Substitutions in a nanobody directed at an integron gene cassette protein

The target is an integron gene cassette protein from Alteromonadaceae, with the sequence: MTERKLINELTNVCEAFKTQGNGFIWLTHQGHWRSPDVVAVFTTERQRNNALSDGWDEAFITQVTIALESIKSTPNSIRFDSEEACDKQSQGDWEKHLSKPLYH

The starting nanobody, numbered sequentially along its chain, is: EVQLVESGGGVVQPGRSLRLSCAASGFTLSDRAMHWVRQAPGKGLEWIGNIGRKGKTYYNPSLKSLVTISRDDSTNTLYLQMNSLRAEDTAIYYCARRRRYDDPSPLGYWGKGTLVTVSS

Computed backbone of the complex, before any changes:
Amino acid sequence: MTERKLINELTNVCEAFKTQGNGFIWLTHQGHWRSPDVVAVFTTERQRNNALSDGWDEAFITQVTIALESIKSTPNSIRFDSEEACDKQSQGDWEKHLSKPLYH
Amino acid sequence: EVQLVESGGGVVQPGRSLRLSCAASGFTLSDRAMHWVRQAPGKGLEWIGNIGRKGKTYYNPSLKSLVTISRDDSTNTLYLQMNSLRAEDTAIYYCARRRRYDDPSPLGYWGKGTLVTVSS
């Protein structure tokens, strides 16, 4: 049931951060619950870039890291993406978008 | 050498306010996002909030109405203002930052902490 604990913790973080009005709208995870790859999604690329430049990303990473520590999990990676990027690169198909290799 | 030194802790009555300081040396505070974190006795870490390079602040929602993070670039000092203190705010308070821009760990440098005890 530790996958369920992961989902619960990430949902709590997601709901907490959605209230900040900076374009963050949802998150998802991939991989094993002990070492998940977490993806935080913004509406636009501009909003994503602004968040990464003003410290929102470090706030999000810290909260995810602490939340997962409570269930003996450690994020393998935390990435930041957007609906705009998925639309342009993957025709709006998130399953396709998230299956791409990580570069750059 | 990067150093972070917290101060301003002590024993304080419930309902009072307290301002903690974090003196930074070895780097310019405004070049980094800076974090406050606390740990109550026998509990895990609790993230309080951060302040970004451009001064934008983000807070743990459970603490948002009770705390304010600020910094004074002329003295290279980070501050945590806490209001309406309660017994559950008793903790060691730390300031922290990422070690390097490419470090996956967000809290690589820590101060030694300052103890706040909220007691009658």
């Amino acid at each position: 049931m530790t996958e369920r604990k992961l989902i619960n913790e990430l949902t709590n973080v997601c709901e907490a951060f959605k209230t900040q009005g900076n374009g963050f709208i949802w998150l998802t995870h991939q991989g094993h619950w002990r070492s998940p790859d977490v993806v935080a999604v913004f509406t636009t690329e501009r909003q994503r870039n602004n968040a990464l430049s003003d410290g929102w990303d470090e706030a999000f990473i810290t909260q995810v890291t602490i939340a997962l520590e409570s269930i003996k999990s450690t994020p393998n990676s935390i990435r930041f993406d957007s609906e705009e990027a998925c639309d342009k690169q993957s025709q709006g198909d998130w399953e396709k978008h998230l299956s791409k290799p990580l570069y750059h | 050498e990067v150093q972070l030194v917290e101060s301003g802790g002590g024993v304080v009555q419930p309902g009072r306010s307290l301002r903690l300081s974090c003196a930074a040396s070895g780097f310019t505070l405004s070049d980094r996002a800076m974090h406050w974190v606390r740990q109550a006795p026998g509990k895990g870490l609790e993230w309080i909030g951060n302040i970004g390079r451009k001064g934008k602040t983000y807070y743990n929602p459970s603490l948002k109405s009770l705390v304010t993070i600020s910094r004074d670039d002329s003295t290279n000092t980070l501050y945590l203002q806490m209001n309406s203190l309660r017994a559950e705010d008793t903790a060691i308070y730390y300031c922290a930052r990422r070690r390097r821009y490419d470090d996956p760990s967000p809290l690589g440098y820590w101060g030694k902490g300052t103890l706040v005890t909220v007691s009658s």

All structures and binding effects described here are computed predictions, not measurements.

The first mutant carries L107I in CDR3, where Leu107 rests against target Thr62. This variant is predicted to bind far worse than its parent, the starting design, and is dropped. It yields no reliable model of the complex. Isoleucine is the same size as leucine, so its branching next to the backbone may be what the loop cannot accommodate.

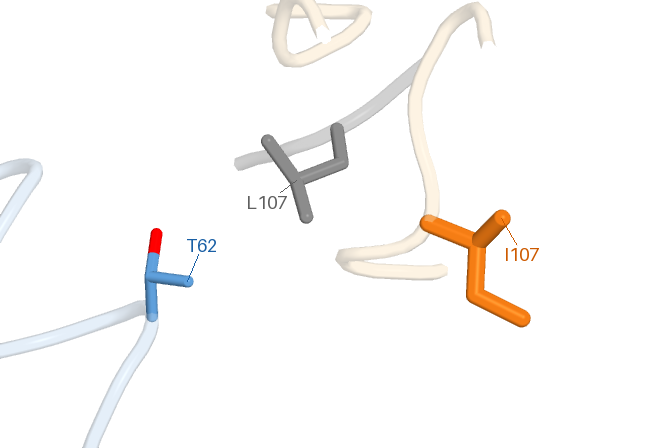
L107I beside target Thr62, with the old side chain in gray, the new one in orange and the target residue in blue. Only one of the repeated predictions is pictured each time, with dashes for its possible hydrogen bonds; the description keeps to bonds found in a majority of the models.

The next mutant combines W47M and R98T. Framework Trp47 lies against target Phe17, Ala59, Thr62 and Gln63, while Arg98 of CDR3 forms a salt bridge with target Glu58. Introducing the pair is expected to lower binding greatly. The nanobody cannot be placed with confidence, and the loss of aromatic surface cannot be separated from the loss of charge.

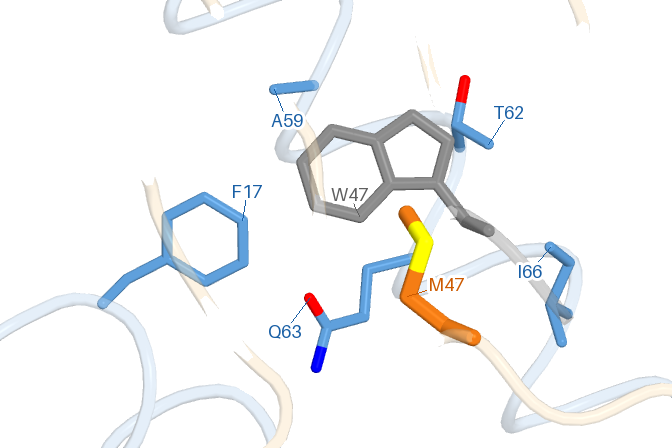
W47M with target Phe17, Ala59, Thr62, Gln63 and Ile66.

R98N alters only the arginine that contacts and pairs with target Glu58. Against the parent, it loses by a wide margin in predicted binding, again without a dependable pose. Asparagine is short and neutral, so it probably cannot replace a long cation reaching toward a carboxylate.

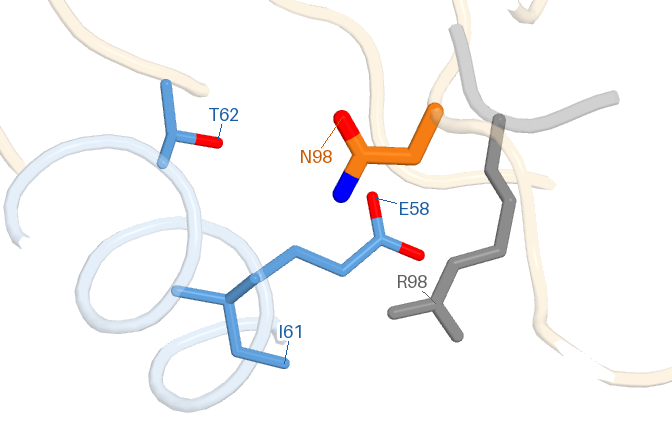
R98N, laid onto the parent's pose, with target Glu58, Ile61 and Thr62.

R53G and S105T are made together. Arg53 in CDR2 only grazes target Ser53, and Ser105 in CDR3 has no persistent contact with the target. Predicted binding rises sharply, and this mutant becomes the parent. Neither new residue steadily touches the target, so the contacts do not explain the gain. Glycine might relax the CDR2 turn, or threonine might steady CDR3, but neither can be credited alone.

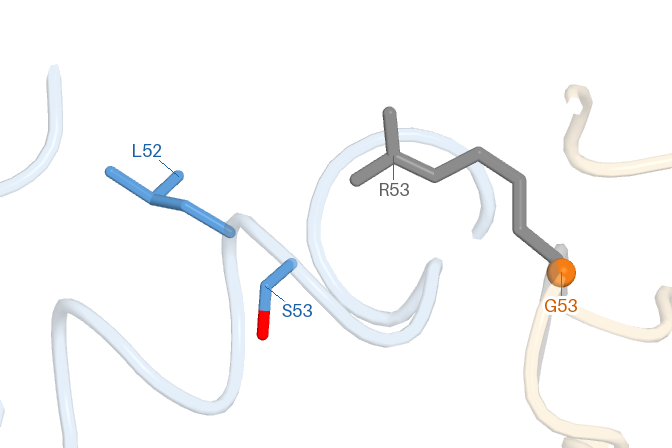
R53G near target Leu52 and Ser53.

W47Q places glutamine where the nanobody's tryptophan covers Ala59, Thr62 and Gln63 on a target helix. The substitution severely weakens modelled binding, and no trustworthy complex emerges. A flexible, polar amide is presumably a poor replacement for the broad face of an indole ring.

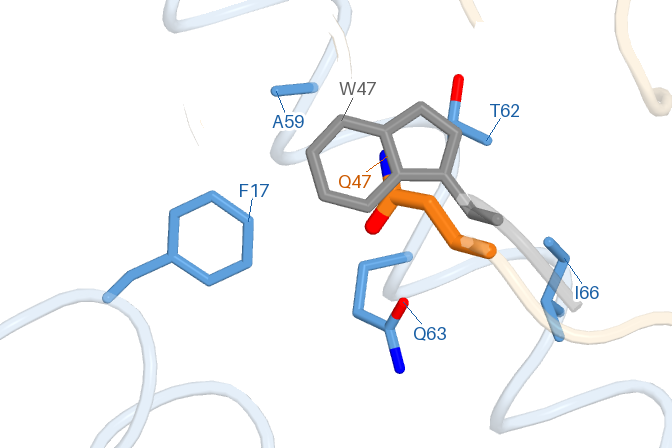
W47Q with target Phe17, Ala59, Thr62, Gln63 and Ile66.

D102G and D103S remove adjacent negative charges from CDR3, where neither aspartate has a stable target contact. Their joint effect is to lower predicted affinity. The new residues make no stable contact either, but nearby Pro106 loses its contact with target Ile61. One or both aspartates may therefore help shape the loop that presents the proline.

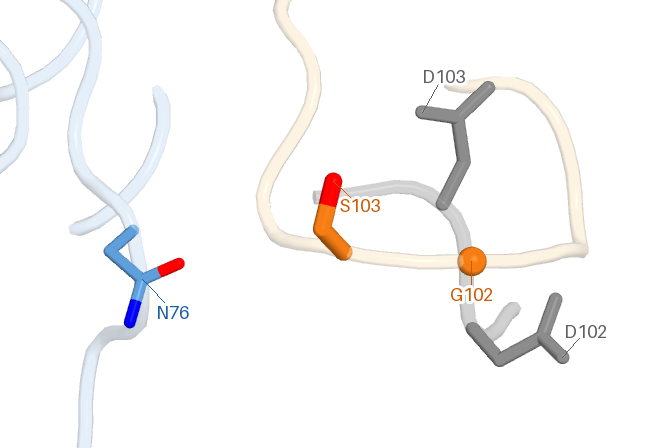
D102G and D103S near target Asn76, with the parent laid onto the mutant's pose.

Y101P replaces a CDR3 tyrosine that does not consistently touch the target. The variant is predicted to bind better and is kept as the parent, adding to R53G and S105T. Pro101 has no steady target contact, so the benefit appears indirect. Proline restricts backbone rotation and could favor a loop conformation suited to binding.

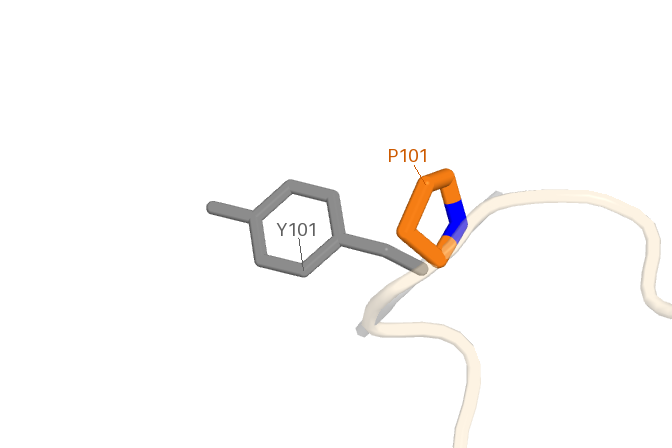
Y101P, with no target residue close enough to be drawn.

The following mutant pairs N50S with L107F. Asn50 in CDR2 hydrogen-bonds to the backbone of target Gly55, and Leu107 now only brushes target Thr62. Introducing both is expected to reduce binding. Ser50 contacts target Ala59 without the backbone bond, and Phe107 settles against target Thr62. Among other shifts, nanobody Arg32 gains a salt bridge to target Glu58, while nanobody Trp47 and Arg98 lose packing on target Ala59 and Glu58, respectively. The losses seem to outweigh the gains, although either substitution could be responsible.

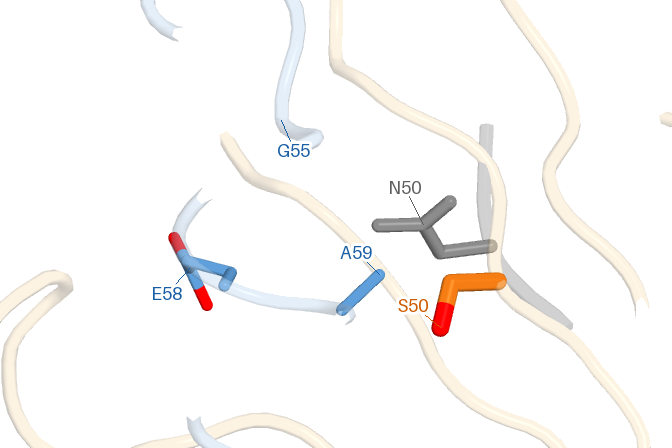
N50S with target Gly55, Glu58 and Ala59.

G52N adds a side chain at a CDR2 glycine that lightly touches target Asp54. Compared with the parent, it loses in predicted binding. Asn52 forms a hydrogen bond to the backbone of that aspartate, but the bond from Asn50 to target Gly55 disappears, as do the contacts of nanobody Lys56 with target Asp54 and nanobody Tyr58 with target Gln20. New packing at target Thr62 and Ile66 suggests that the added bulk shifts the nanobody on its site.

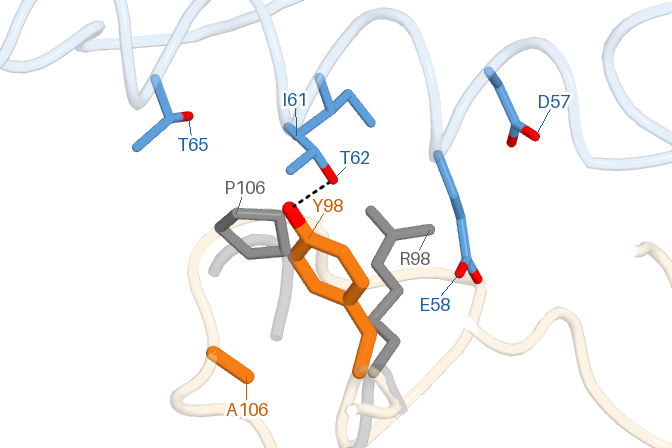
R98Y and P106A with target Asp57, Glu58, Ile61, Thr62 and Thr65.

That last comparison, like all the others, is made against the parent alone, and in the order of the series it follows a mutant carrying R98Y and P106A. In the parent, Arg98 lies against target Glu58, and Pro106 against target Ile61, Thr62 and Thr65. With this pair, predicted binding goes down. Tyr98 contacts target Glu58 and Ile61 and hydrogen-bonds to target Thr62, whereas Ala106 has no lasting contact. The missing charge, the missing proline ring or both may account for the decline.

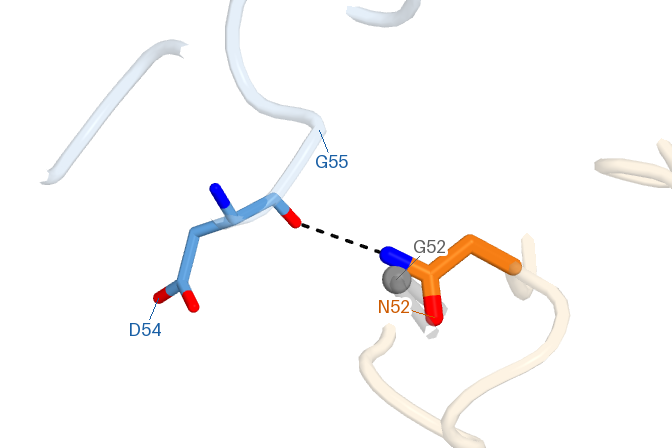
G52N with target Asp54 and Gly55.

G52I puts a branched hydrocarbon at the nanobody glycine bordering target Asp54. It greatly weakens computed binding. Ile52 only skims target Asp54 and Gly55, Asn50 loses its backbone bond, and nanobody Tyr58 loses both its hydrogen bond and its packing with target Asp54. Contacts again appear at target Thr62 and Ile66. Since polar and nonpolar replacements both disturb neighboring CDR2 contacts, lack of room is the likely cause.

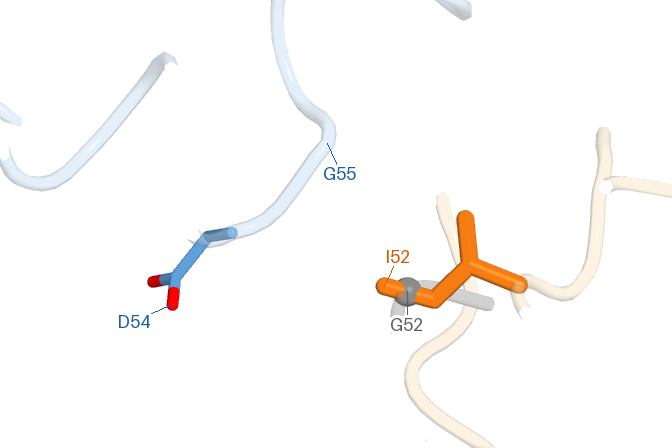
G52I with target Asp54 and Gly55.

P106H exchanges the CDR3 proline lying on target Ile61, Thr62 and Thr65 for histidine. The effect is lower predicted affinity. His106 retains only a marginal contact with target Thr65. New hydrogen bonds, from Arg98 to target Thr62 and from the backbone of nanobody Pro104 to target Thr65, do not compensate. The compact, nonpolar proline ring probably fits this helix face better than an imidazole.

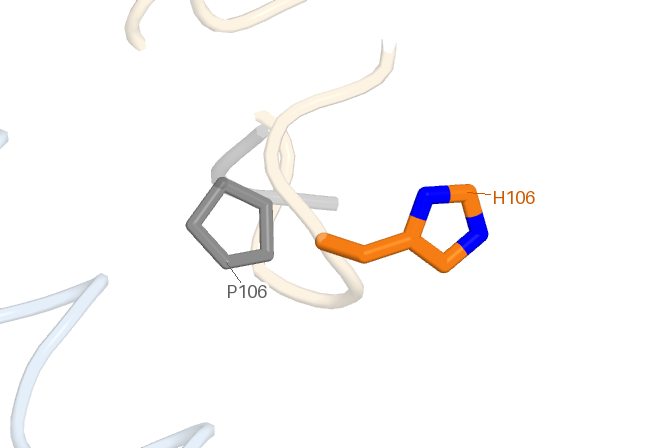
P106H, with the parent laid onto the mutant's pose and no target residue near enough to be drawn.

W47L and P106A together change the tryptophan over target Ala59, Thr62 and Gln63 and the proline over target Ile61, Thr62 and Thr65. This variant is predicted to bind much worse and is discarded. Leu47 reaches the same residues as tryptophan, but Ala106 scarcely meets target Thr65. Nanobody His35 loses its hold on target Glu58, and Tyr58 its hydrogen bond to target Asp54, although nanobody Lys56 gains a salt bridge there. One or both smaller side chains may seat the nanobody differently.

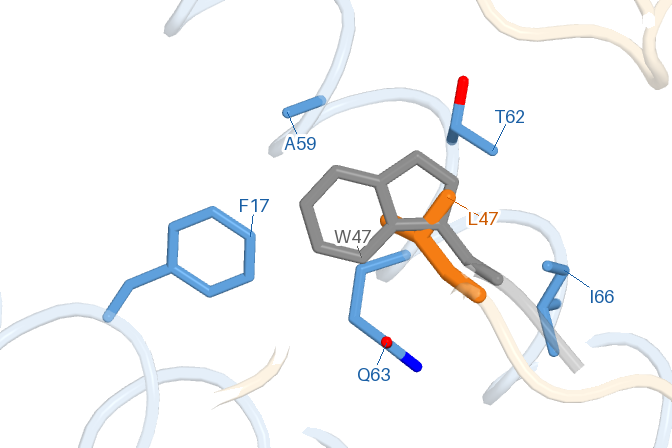
W47L with target Phe17, Ala59, Thr62, Gln63 and Ile66.

W47P puts proline in place of the framework tryptophan that meets target Ala59, Thr62 and Gln63. Introducing it is expected to lower binding drastically, and the complex cannot be modelled reliably. Besides removing the aromatic surface, proline lacks a backbone amide hydrogen and may distort the framework strand.

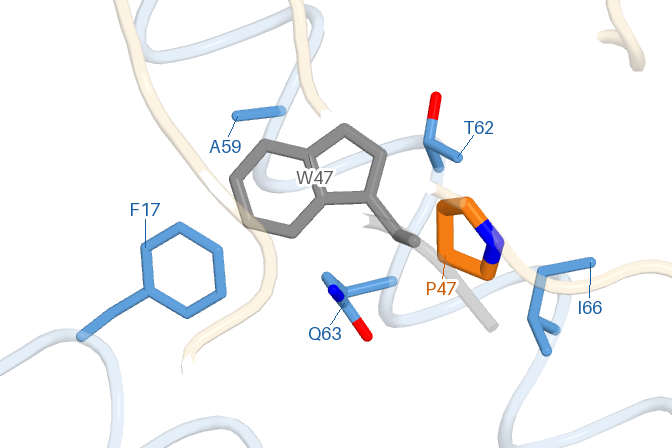
W47P with target Phe17, Ala59, Thr62, Gln63 and Ile66.

W47M, now on its own, replaces the same tryptophan over target Ala59, Thr62 and Gln63. Against the parent, it falls far behind in predicted binding. Met47 touches only target Gln63, while nanobody His35 and Asn50 pick up contacts with target Thr62 and Ala59, respectively. Hydrophobicity alone appears insufficient at a position suited to a large, rigid ring.

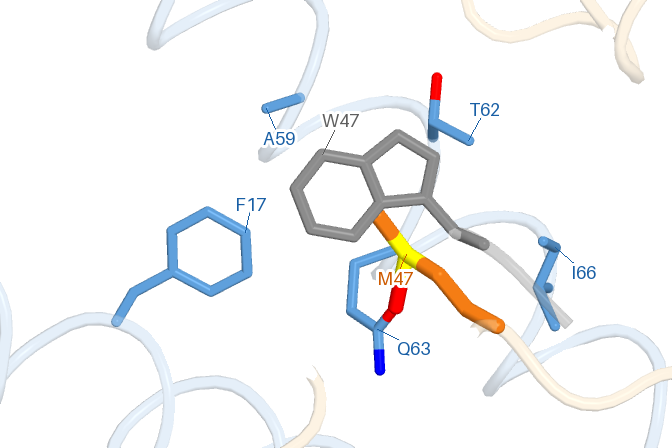
W47M with target Phe17, Ala59, Thr62, Gln63 and Ile66.

R99D reverses the charge of a CDR3 arginine that has no sustained target contact. Predicted binding goes down. Asp99 has no such contact either, and new packing of nanobody Asn50 on target Ala59 and nanobody Pro104 on target Ile78 does not explain the decline. The reversal may alter the loop or reduce longer-range attraction to target Asp54, Asp57 and Glu58.

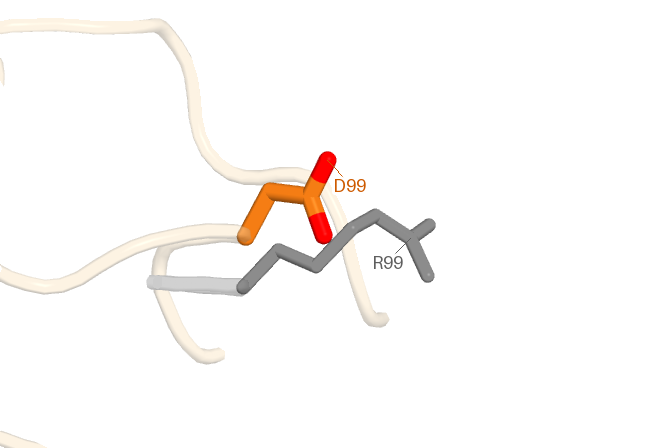
R99D, with no target residue close enough to be drawn.

N50D converts the CDR2 amide that bonds to the backbone of target Gly55 into a carboxylate. It weakens modelled binding by a large margin. Asp50 rests on target Ala59 without that bond, and nanobody Tyr58 disengages from target Asp54, while contacts form at target Thr62 and Ile66. Aspartate has the shape of asparagine but lacks its hydrogen-bond donor, and is probably also repelled by this acidic surface.

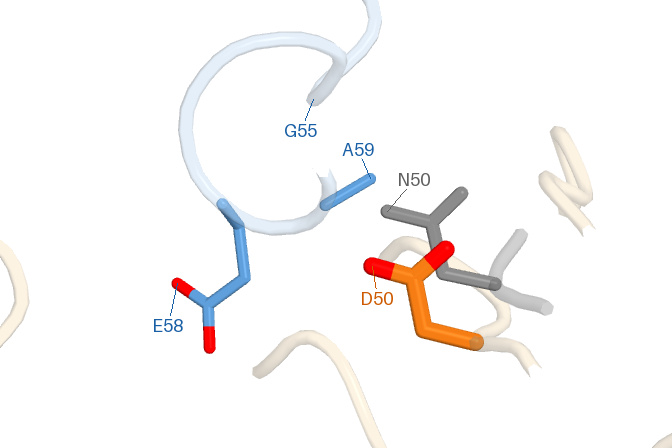
N50D with target Gly55, Glu58 and Ala59.

A33T enlarges a CDR1 alanine that only just reaches target Gly55 and Glu58. Its effect is to raise predicted affinity, and the mutant becomes the parent. Thr33 sits against both target residues, although framework Pro61 loses contact with target Ala16. The slightly larger side chain likely fills space that alanine leaves open.

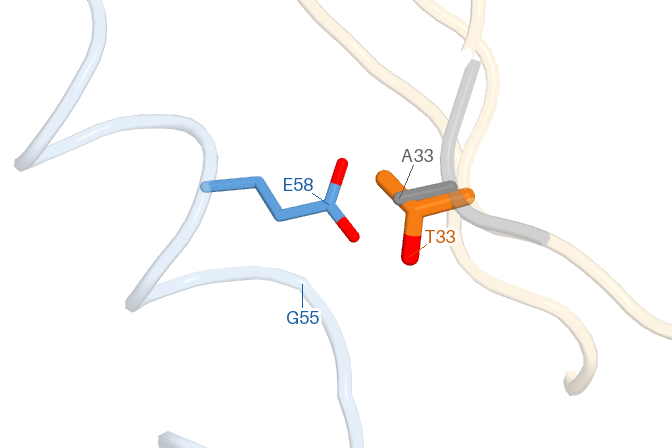
A33T with target Gly55 and Glu58.

W47D is combined with P106S. In this parent, Trp47 covers target Ala59, Thr62 and Gln63, and Pro106 contacts target Glu58 and Ile61. The variant is predicted to bind far worse and is dropped. No credible pose is obtained. Both substitutions trade a ring for a small polar group, plausibly removing packing along the target helix, but their shares cannot be separated.

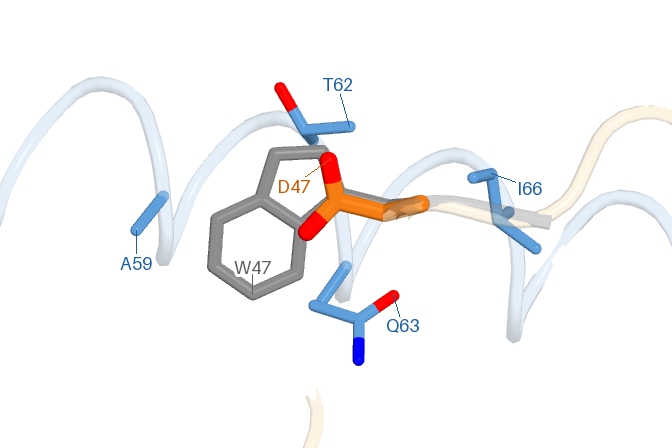
W47D, laid onto the parent's pose, with target Ala59, Thr62, Gln63 and Ile66.

The best design carries A33T, R53G, Y101P and S105T. Its interface is modelled with confidence, and it is predicted to bind far better than the starting nanobody. Its sequence is: EVQLVESGGGVVQPGRSLRLSCAASGFTLSDRTMHWVRQAPGKGLEWIGNIGGKGKTYYNPSLKSLVTISRDDSTNTLYLQMNSLRAEDTAIYYCARRRRPDDPTPLGYWGKGTLVTVSS

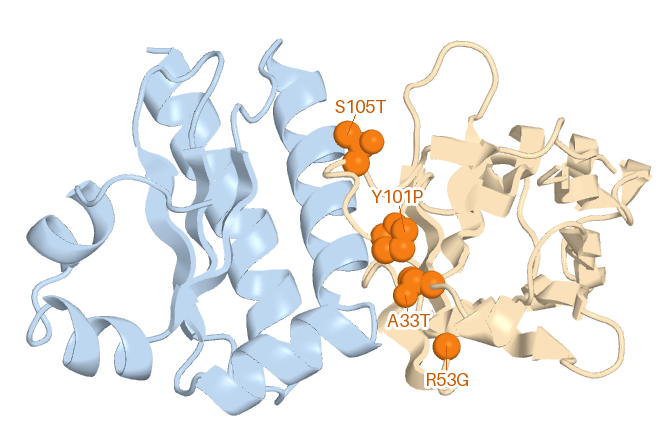
The final complex, with the target in pale blue, the nanobody in pale orange and the side chains that differ from the start as orange spheres.

The predictions favor a binder that packs along the target helix while complementing the acidic patch at its start. For the helix, they favor tryptophan at position 47 over target Ala59, Thr62 and Gln63, and proline at 106 against target Glu58 and Ile61. For the acidic patch, they favor arginine at 98, which bridges to target Asp57 and Glu58 in the final model, asparagine at 50 to bond with the backbone of target Gly55, and threonine at 33. Nanobody His35 and Tyr58 hydrogen-bond to target Glu58 and Asp54, respectively, and nanobody Leu45 and Lys56 add packing, but these positions are not varied.

Away from direct contact, the predictions favor nanobody Pro101 and the pairing of Gly53 with Thr105, along with retention of Arg99 and the Asp102 and Asp103 pair. They disfavor smaller replacements for Trp47, added bulk at Gly52, isoleucine at 107, and negative charge at binder position 50 or 99.